# Designing a minibinder against translation initiation factor IF-3

How can a small helical protein grip a surface where charged side chains lie among aromatic rings, many of them on loops? That is the problem at this site on translation initiation factor IF-3 from Alphaproteobacteria. All structures and binding outcomes here come from computer prediction, not measurement.

Target sequence: MNRPFNKNNNFRGKRDLHRINNFISAAEVRVILDDGEQLGVMTKNEAIDIAKGRGLDLVEIAPNNKPPVCKIVDYGKFKYQEQKKKNEAKKKQKVIETKELKIRPGTGEHDYQVKIKNAQKFLKEGNRVKFSLRFKGREMEHSNLGIDMLKRVKNDLEEYIRVEMEPKIEGRQAFLVVAPK

Starting binder, 71 residues: MKLSREKRAELIYKMSNPESEEEQEQAYKEMDEILSENSEELFKLYQKLKRKFRKNPEKFFDVFLEILQEQ

Folding the sequences together gives this model.
Amino acid sequence: MNRPFNKNNNFRGKRDLHRINNFISAAEVRVILDDGEQLGVMTKNEAIDIAKGRGLDLVEIAPNNKPPVCKIVDYGKFKYQEQKKKNEAKKKQKVIETKELKIRPGTGEHDYQVKIKNAQKFLKEGNRVKFSLRFKGREMEHSNLGIDMLKRVKNDLEEYIRVEMEPKIEGRQAFLVVAPK
Amino acid sequence: MKLSREKRAELIYKMSNPESEEEQEQAYKEMDEILSENSEELFKLYQKLKRKFRKNPEKFFDVFLEILQEQ
Repeated sequence: MNRPFNKNNNFRGKRDLHRINNFISAAEVRVILDDGEQLGVMTKNEAIDIAKGRGLDLVEIAPNNKPPVCKIVDYGKFKYQEQKKKNEAKKKQKVIETKELKIRPGTGEHDYQVKIKNAQKFLKEGNRVKFSLRFKGREMEHSNLGIDMLKRVKNDLEEYIRVEMEPKIEGRQAFLVVAPK
Repeated sequence: MKLSREKRAELIYKMSNPESEEEQEQAYKEMDEILSENSEELFKLYQKLKRKFRKNPEKFFDVFLEILQEQ
């Protein structure tokens, strides 16, 4: 069974519905042109005739006004621009990512500071940071050094972070997850 | 293309703002028929879009509207 479009529970009375032409229920409407020129209040049929004479449609842009406000515009163009605005708004919603930084129990001071600087950058961008530390061979016998390293990271970033997962060993790895304050 | 501006607006409206599933299905059927009769190129593209976006009807409609604006 092929359905081109999922049914929306709020088809009728939907706030974002922009009725057009004869689907507009109001007897009188306020009419504006696409360039913003106001033609004033008139009957729906007068407005439709004007739109038709221009090769355009009458689109109800403000249904809750008294009288409703309508625009003379090509409906396909209007609908496309409306959808484009919605899609751009969704893209502007920030997607919070989790950035992973790998560190070793024996990480030197220079490399450690590079990791801290990178973490600060990711946190300023609004991202979570996951520090992961993998134990190799006999490094598990000194797993406390890995935990101590992650505790150091936590302390060094204290001003920038909210801790989501405290330093924890799971199997042959240790983790710390932090989020921006 | 023989698809009048007024009929195109009506079909776009009903395809995106149906009062019922039956109204939407009829609008799509009517668009299929009109496109098949009036523009072989546009009809082929329309069918490709339906197949490509079978699982994403909102995206299908966005792309279809964009193509209509280029006509």

Each step edits the binder and is compared with the working design, the best so far.

## Step 1

Do proline in place of Met15, methionine in place of Asn17 and threonine in place of Glu66 improve predicted recognition?

Result: No, it worsens, with no reliable placement on the target. Loop residue Asn17 had hydrogen-bonded to target Tyr75, and Glu66 lay against target Tyr80. Proline may also disturb helix 1.

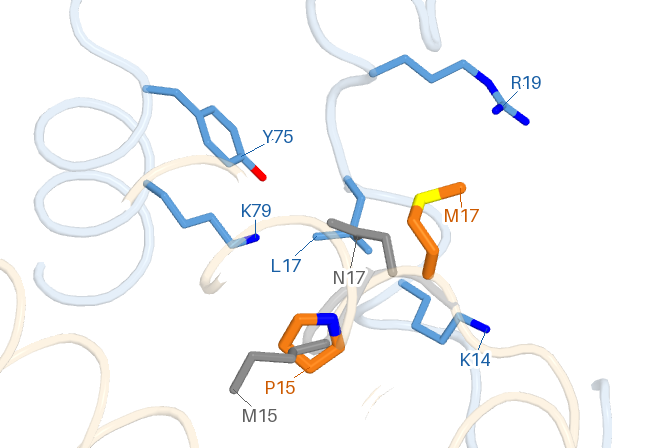
Edits at 15 and 17 near target Leu17 and Tyr75, with old side chains gray, new ones orange and target residues blue. In every panel, a dashed line is a polar contact in that particular model; the discussion ignores those that don't recur across predictions.

## Step 2

Can serine in place of Asn17, tyrosine in place of Phe53 and glutamate in place of Gln69 be considered beneficial?

Result: No, they are predicted to be inconsequential. Ser17 trades the bond to target Tyr75 for a backbone hydrogen bond with target Arg15, while Tyr53 grazes target Pro4. Glu69 brings negative charge near target Asp74, so gains and losses may cancel.

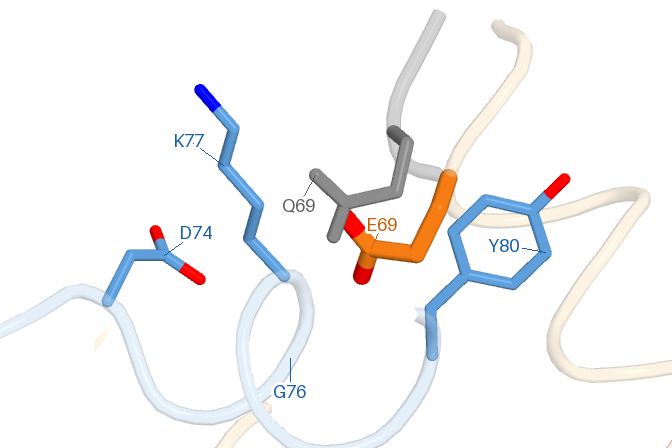
Glutamate in place of Gln69, with target Asp74, Lys77 and Tyr80.

## Step 3

Would tyrosine in place of Ile12, valine in place of Met15 and tyrosine in place of Glu19 make the binder better?

Result: Probably not; the prediction looks far worse, with no trustworthy pose. Ile12 in helix 1 had rested on target Tyr75, where a larger ring may not fit, though the other edits could share the blame.

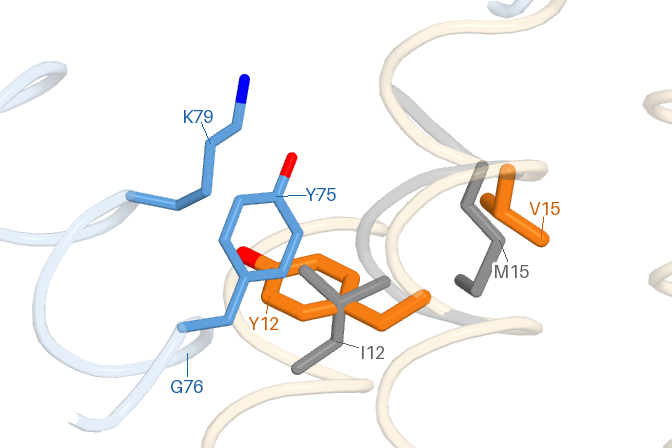
Edits at 12 and 15, with target Tyr75 and Lys79.

## Step 4

Would choosing asparagine in place of Tyr13 give a better binder?

Result: No, a far worse one is predicted, and it cannot be docked confidently. From helix 1, Tyr13 had reached target Leu17, Arg19, Ile20, Phe23 and Tyr75. Asparagine is probably too small and polar to cover this largely hydrophobic patch.

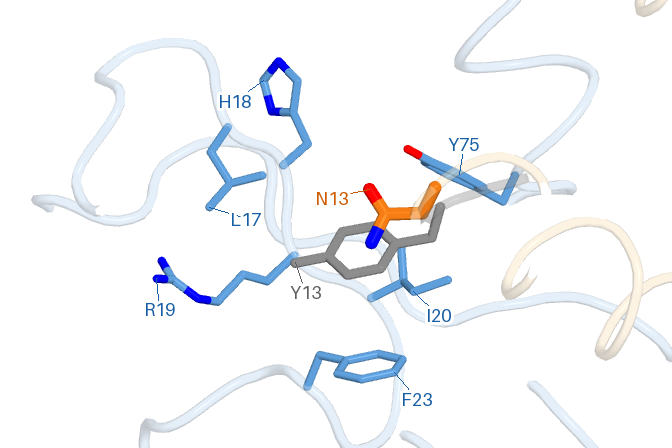
Asparagine in place of Tyr13, overlaid on the earlier pose near target Ile20, Phe23 and Tyr75.

## Step 5

Does glutamine in place of Pro57 improve predicted recognition?

Result: No; it is essentially unaffected. Pro57 in helix 4 had touched target Pro4 and Phe5, whereas glutamine only brushes target Arg3. The proline's contacts seem dispensable.

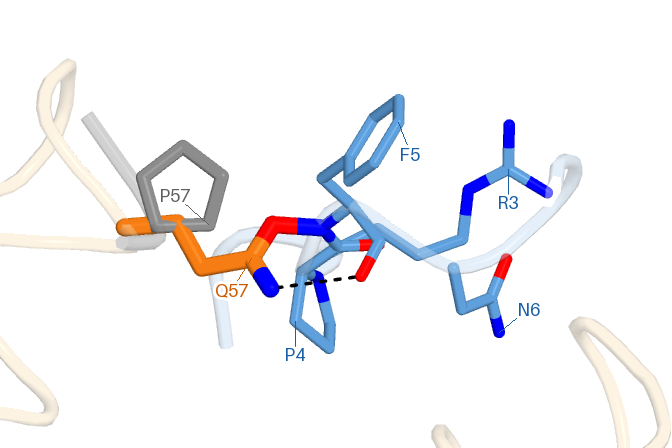
Glutamine in place of Pro57, with target Arg3, Pro4 and Phe5.

## Step 6

Can tyrosine in place of Lys14, arginine in place of Glu19 and methionine in place of Gln69 be considered beneficial?

Result: Yes, the prediction improves, and this becomes the working design. The pose shifts, with Tyr14 retaining contact with target Phe23. Met69 gives up a hydrogen bond to target Lys77's backbone and lies along target Gly76, Lys77 and Tyr80. Better nonpolar packing may outweigh Arg19's approach to the like-charged target Arg3, but no edit is tested alone.

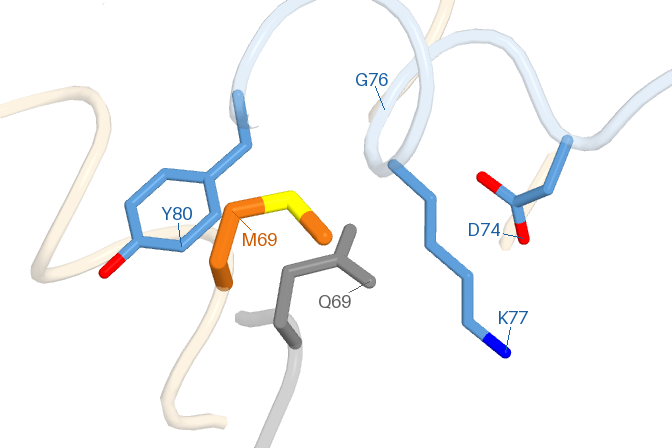
Methionine in place of Gln69, with target Gly76, Lys77 and Tyr80.

## Step 7

Would isoleucine in place of Glu21 make the binder better?

Result: Probably not; predicted binding looks unchanged. This helix 2 position had no stable contact and now meets target Phe5 in a shifted pose. An added hydrophobic contact need not help.

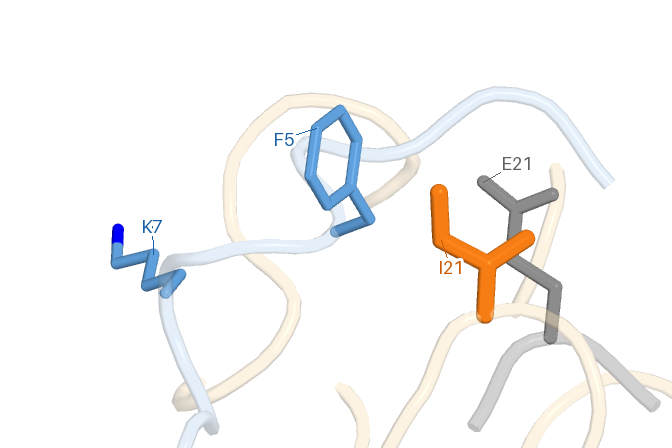
Isoleucine in place of Glu21, with target Phe5 and Lys7.

## Step 8

Would choosing methionine in place of Arg8, asparagine in place of Tyr13 and leucine in place of Pro57 give a better binder?

Result: No, a far worse one is predicted, lacking any dependable pose. Arg8 had formed a salt bridge with target Asp74, and Pro57 had touched target Phe11. Step 4 suggests that losing Tyr13 could suffice to explain this.

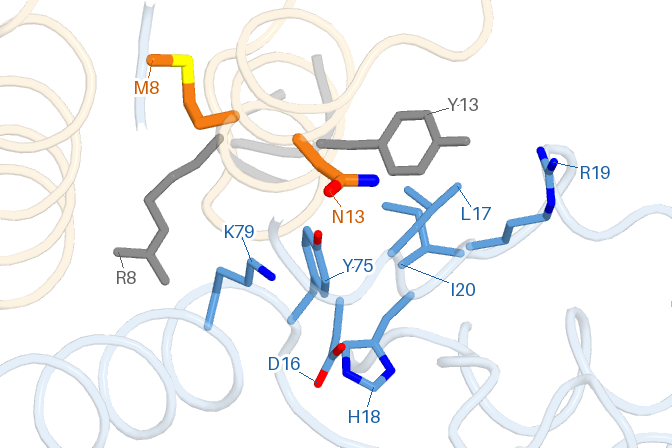
Edits at 8 and 13, overlaid on the earlier pose near target Ile20 and Tyr75.

## Step 9

Does arginine in place of Tyr13 improve predicted recognition?

Result: No, it worsens greatly. Arginine reaches target Ile20, Phe23 and Tyr75, but the binder moves, and its Tyr14 leaves target Phe23. A flexible, charged chain seems a poor substitute for the ring.

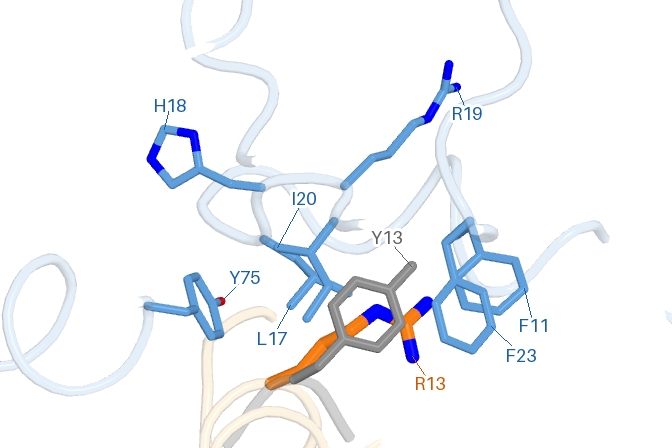
Arginine in place of Tyr13, with target Ile20, Phe23 and Tyr75.

## Step 10

Can proline in place of Met1 be considered beneficial?

Result: Yes, it is predicted to help and joins the working design. The pose shifts, but neither terminal residue steadily touches the target, so contacts do not explain the gain.

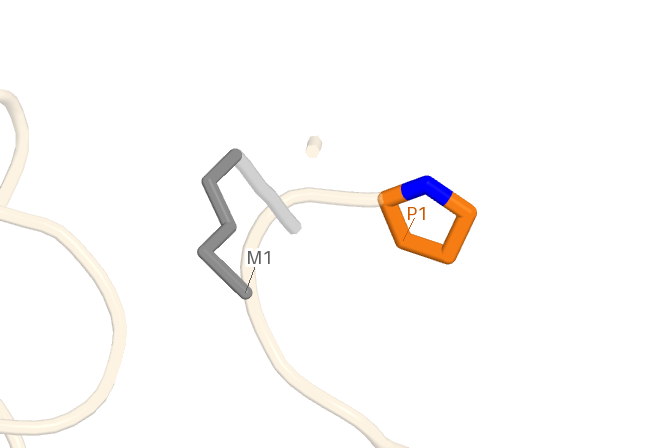
Proline in place of Met1, with the earlier binder overlaid on the variant's pose and no target residue nearby.

## Step 11

Would lysine in place of Glu33 make the binder better?

Result: Probably not; the prediction looks unchanged, although the pose moves. Neither side chain holds a target contact from helix 2, which may be why reversing the charge matters little.

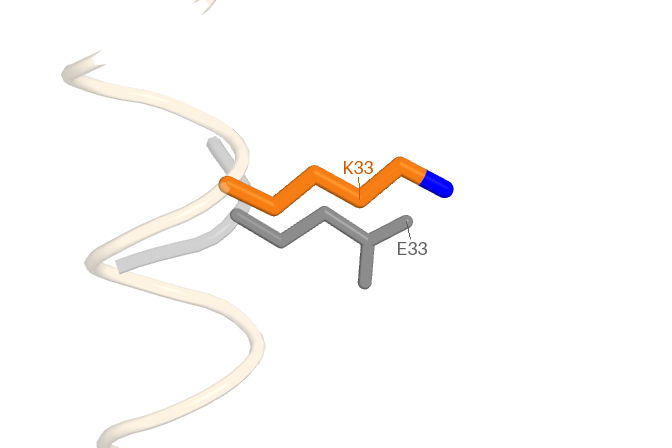
Lysine in place of Glu33, with no target residue nearby.

## Step 12

Would choosing phenylalanine in place of Tyr46 give a better binder?

Result: No, a worse one is predicted. This helix 3 position stays off the interface, so contacts offer no explanation. The hydroxyl may support the binder's own fold.

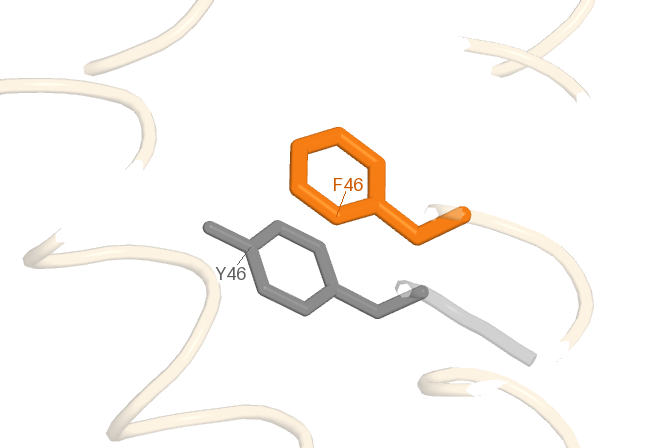
Phenylalanine in place of Tyr46, with no target residue nearby.

## Step 13

Do valine in place of Leu11, aspartate in place of Asn56 and tyrosine in place of Phe61 improve predicted recognition?

Result: Yes, and all three enter the working design. Positions 11 and 56 make no lasting target contact, while the ring at 61 moves from target Gln83 to Arg15. Binder Glu58 switches its salt bridge from target Lys90 to Arg15, whose backbone now hydrogen-bonds with binder Arg19. Surrounding this arginine may explain the gain, though no single edit can be credited.

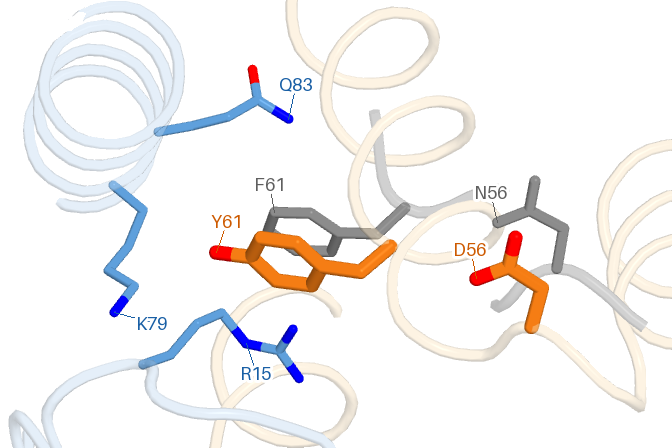
Edits at 56 and 61, with target Arg15, Lys79 and Gln83.

## Step 14

Can histidine in place of Arg19, serine in place of Glu21 and phenylalanine in place of Tyr61 be considered beneficial?

Result: No, they are predicted to be detrimental. His19 touches target Arg15 without the hydrogen bond, and Ser21 loses Glu21's contact with target Phe11. Phe61 returns to target Gln83, and Glu58 to target Lys90, further suggesting that the arrangement around Arg15 matters.

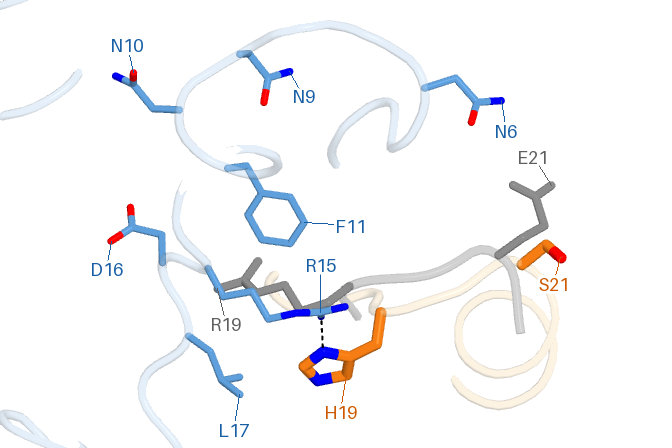
Edits at 19 and 21, with target Asn6, Phe11 and Arg15.

## Step 15

Would isoleucine in place of Tyr13, glutamine in place of Glu30 and aspartate in place of Glu66 make the binder better?

Result: Probably not; predicted binding looks far worse. Ile13 keeps target Tyr75 but loses Phe5, Ile20 and Phe23. The shorter Asp66 scarcely reaches target Tyr80, and Gln30 loses a faint contact with target Asn2. Hydrophobicity alone may be insufficient at 13, although the other edits cloud that inference.

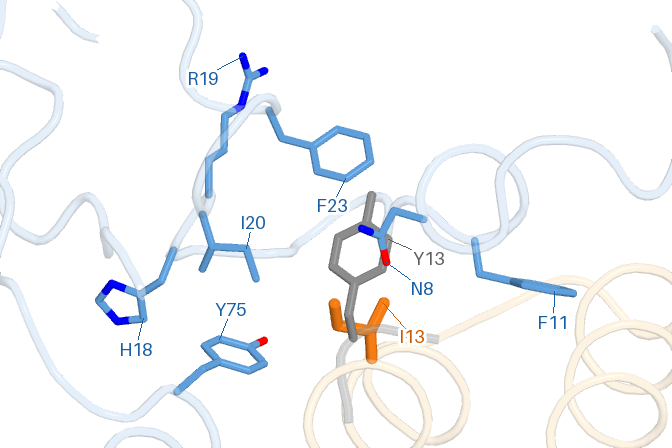
Isoleucine in place of Tyr13, with target Ile20, Phe23 and Tyr75.

## Step 16

Would choosing lysine in place of Arg5, serine in place of Phe60 and aspartate in place of Tyr61 give a better binder?

Result: No, a far worse one is predicted, with no credible pose. Arg5 had bonded to the backbone of target Gly55 and Leu56 and paired with target Asp57, a network lysine may not reproduce. Tyr61's ring against target Arg15 also goes, and replacing Phe60, which had no steady target contact, may loosen the fold.

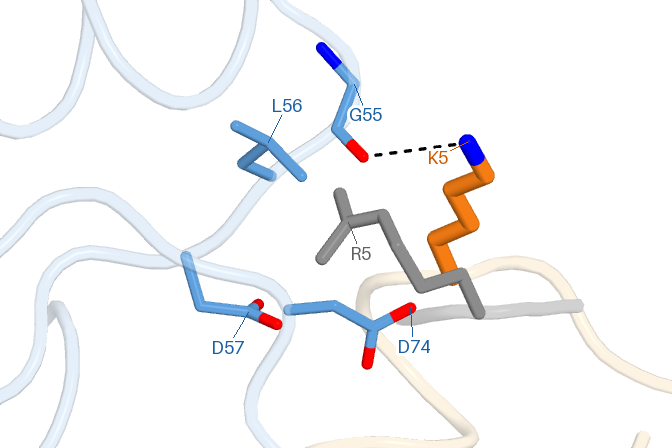
Lysine in place of Arg5, with target Gly55, Leu56, Asp57 and Asp74.

## What this target wants

The best design carries the edits of steps 6, 10 and 13. It is predicted to bind far better than the start, with a confidently modelled interface.

Final binder: PKLSREKRAEVIYYMSNPRSEEEQEQAYKEMDEILSENSEELFKLYQKLKRKFRKDPEKFYDVFLEILMEQ

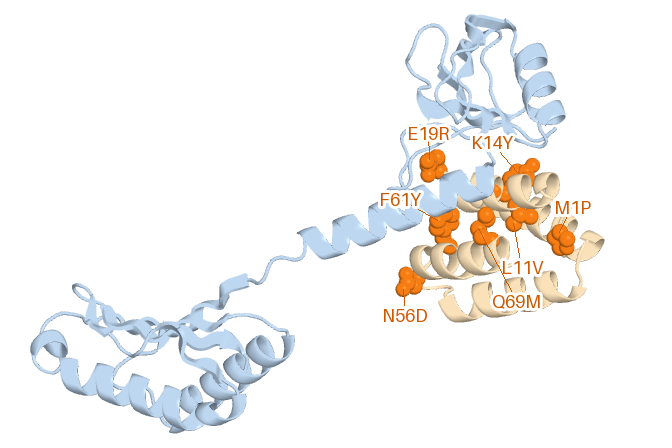
The final complex, with the target pale blue, the binder pale orange and changed side chains as orange spheres.

The predictions most clearly favor tyrosine at binder position 13, covering target Phe5, Ile20, Phe23 and Tyr75. Beside it, Ile12 meets target Tyr75 and Tyr14 meets target Phe23. Binder Arg5 and Arg8 supply positive charge for target Asp57 and Asp74, respectively.

The favored design also surrounds target Arg15 with a ring from Tyr61, a carboxylate from Glu58 and a hydrogen bond from Arg19. Long side chains at binder Leu65, Glu66 and Met69 line target Tyr80. Support for these positions comes from modelled contacts and combined edits, so it is less certain.

The predictions argue against small polar or charged replacements for Tyr13, dismantling the contacts around target Arg15, and removing Tyr46's hydroxyl, even though it lies away from the target.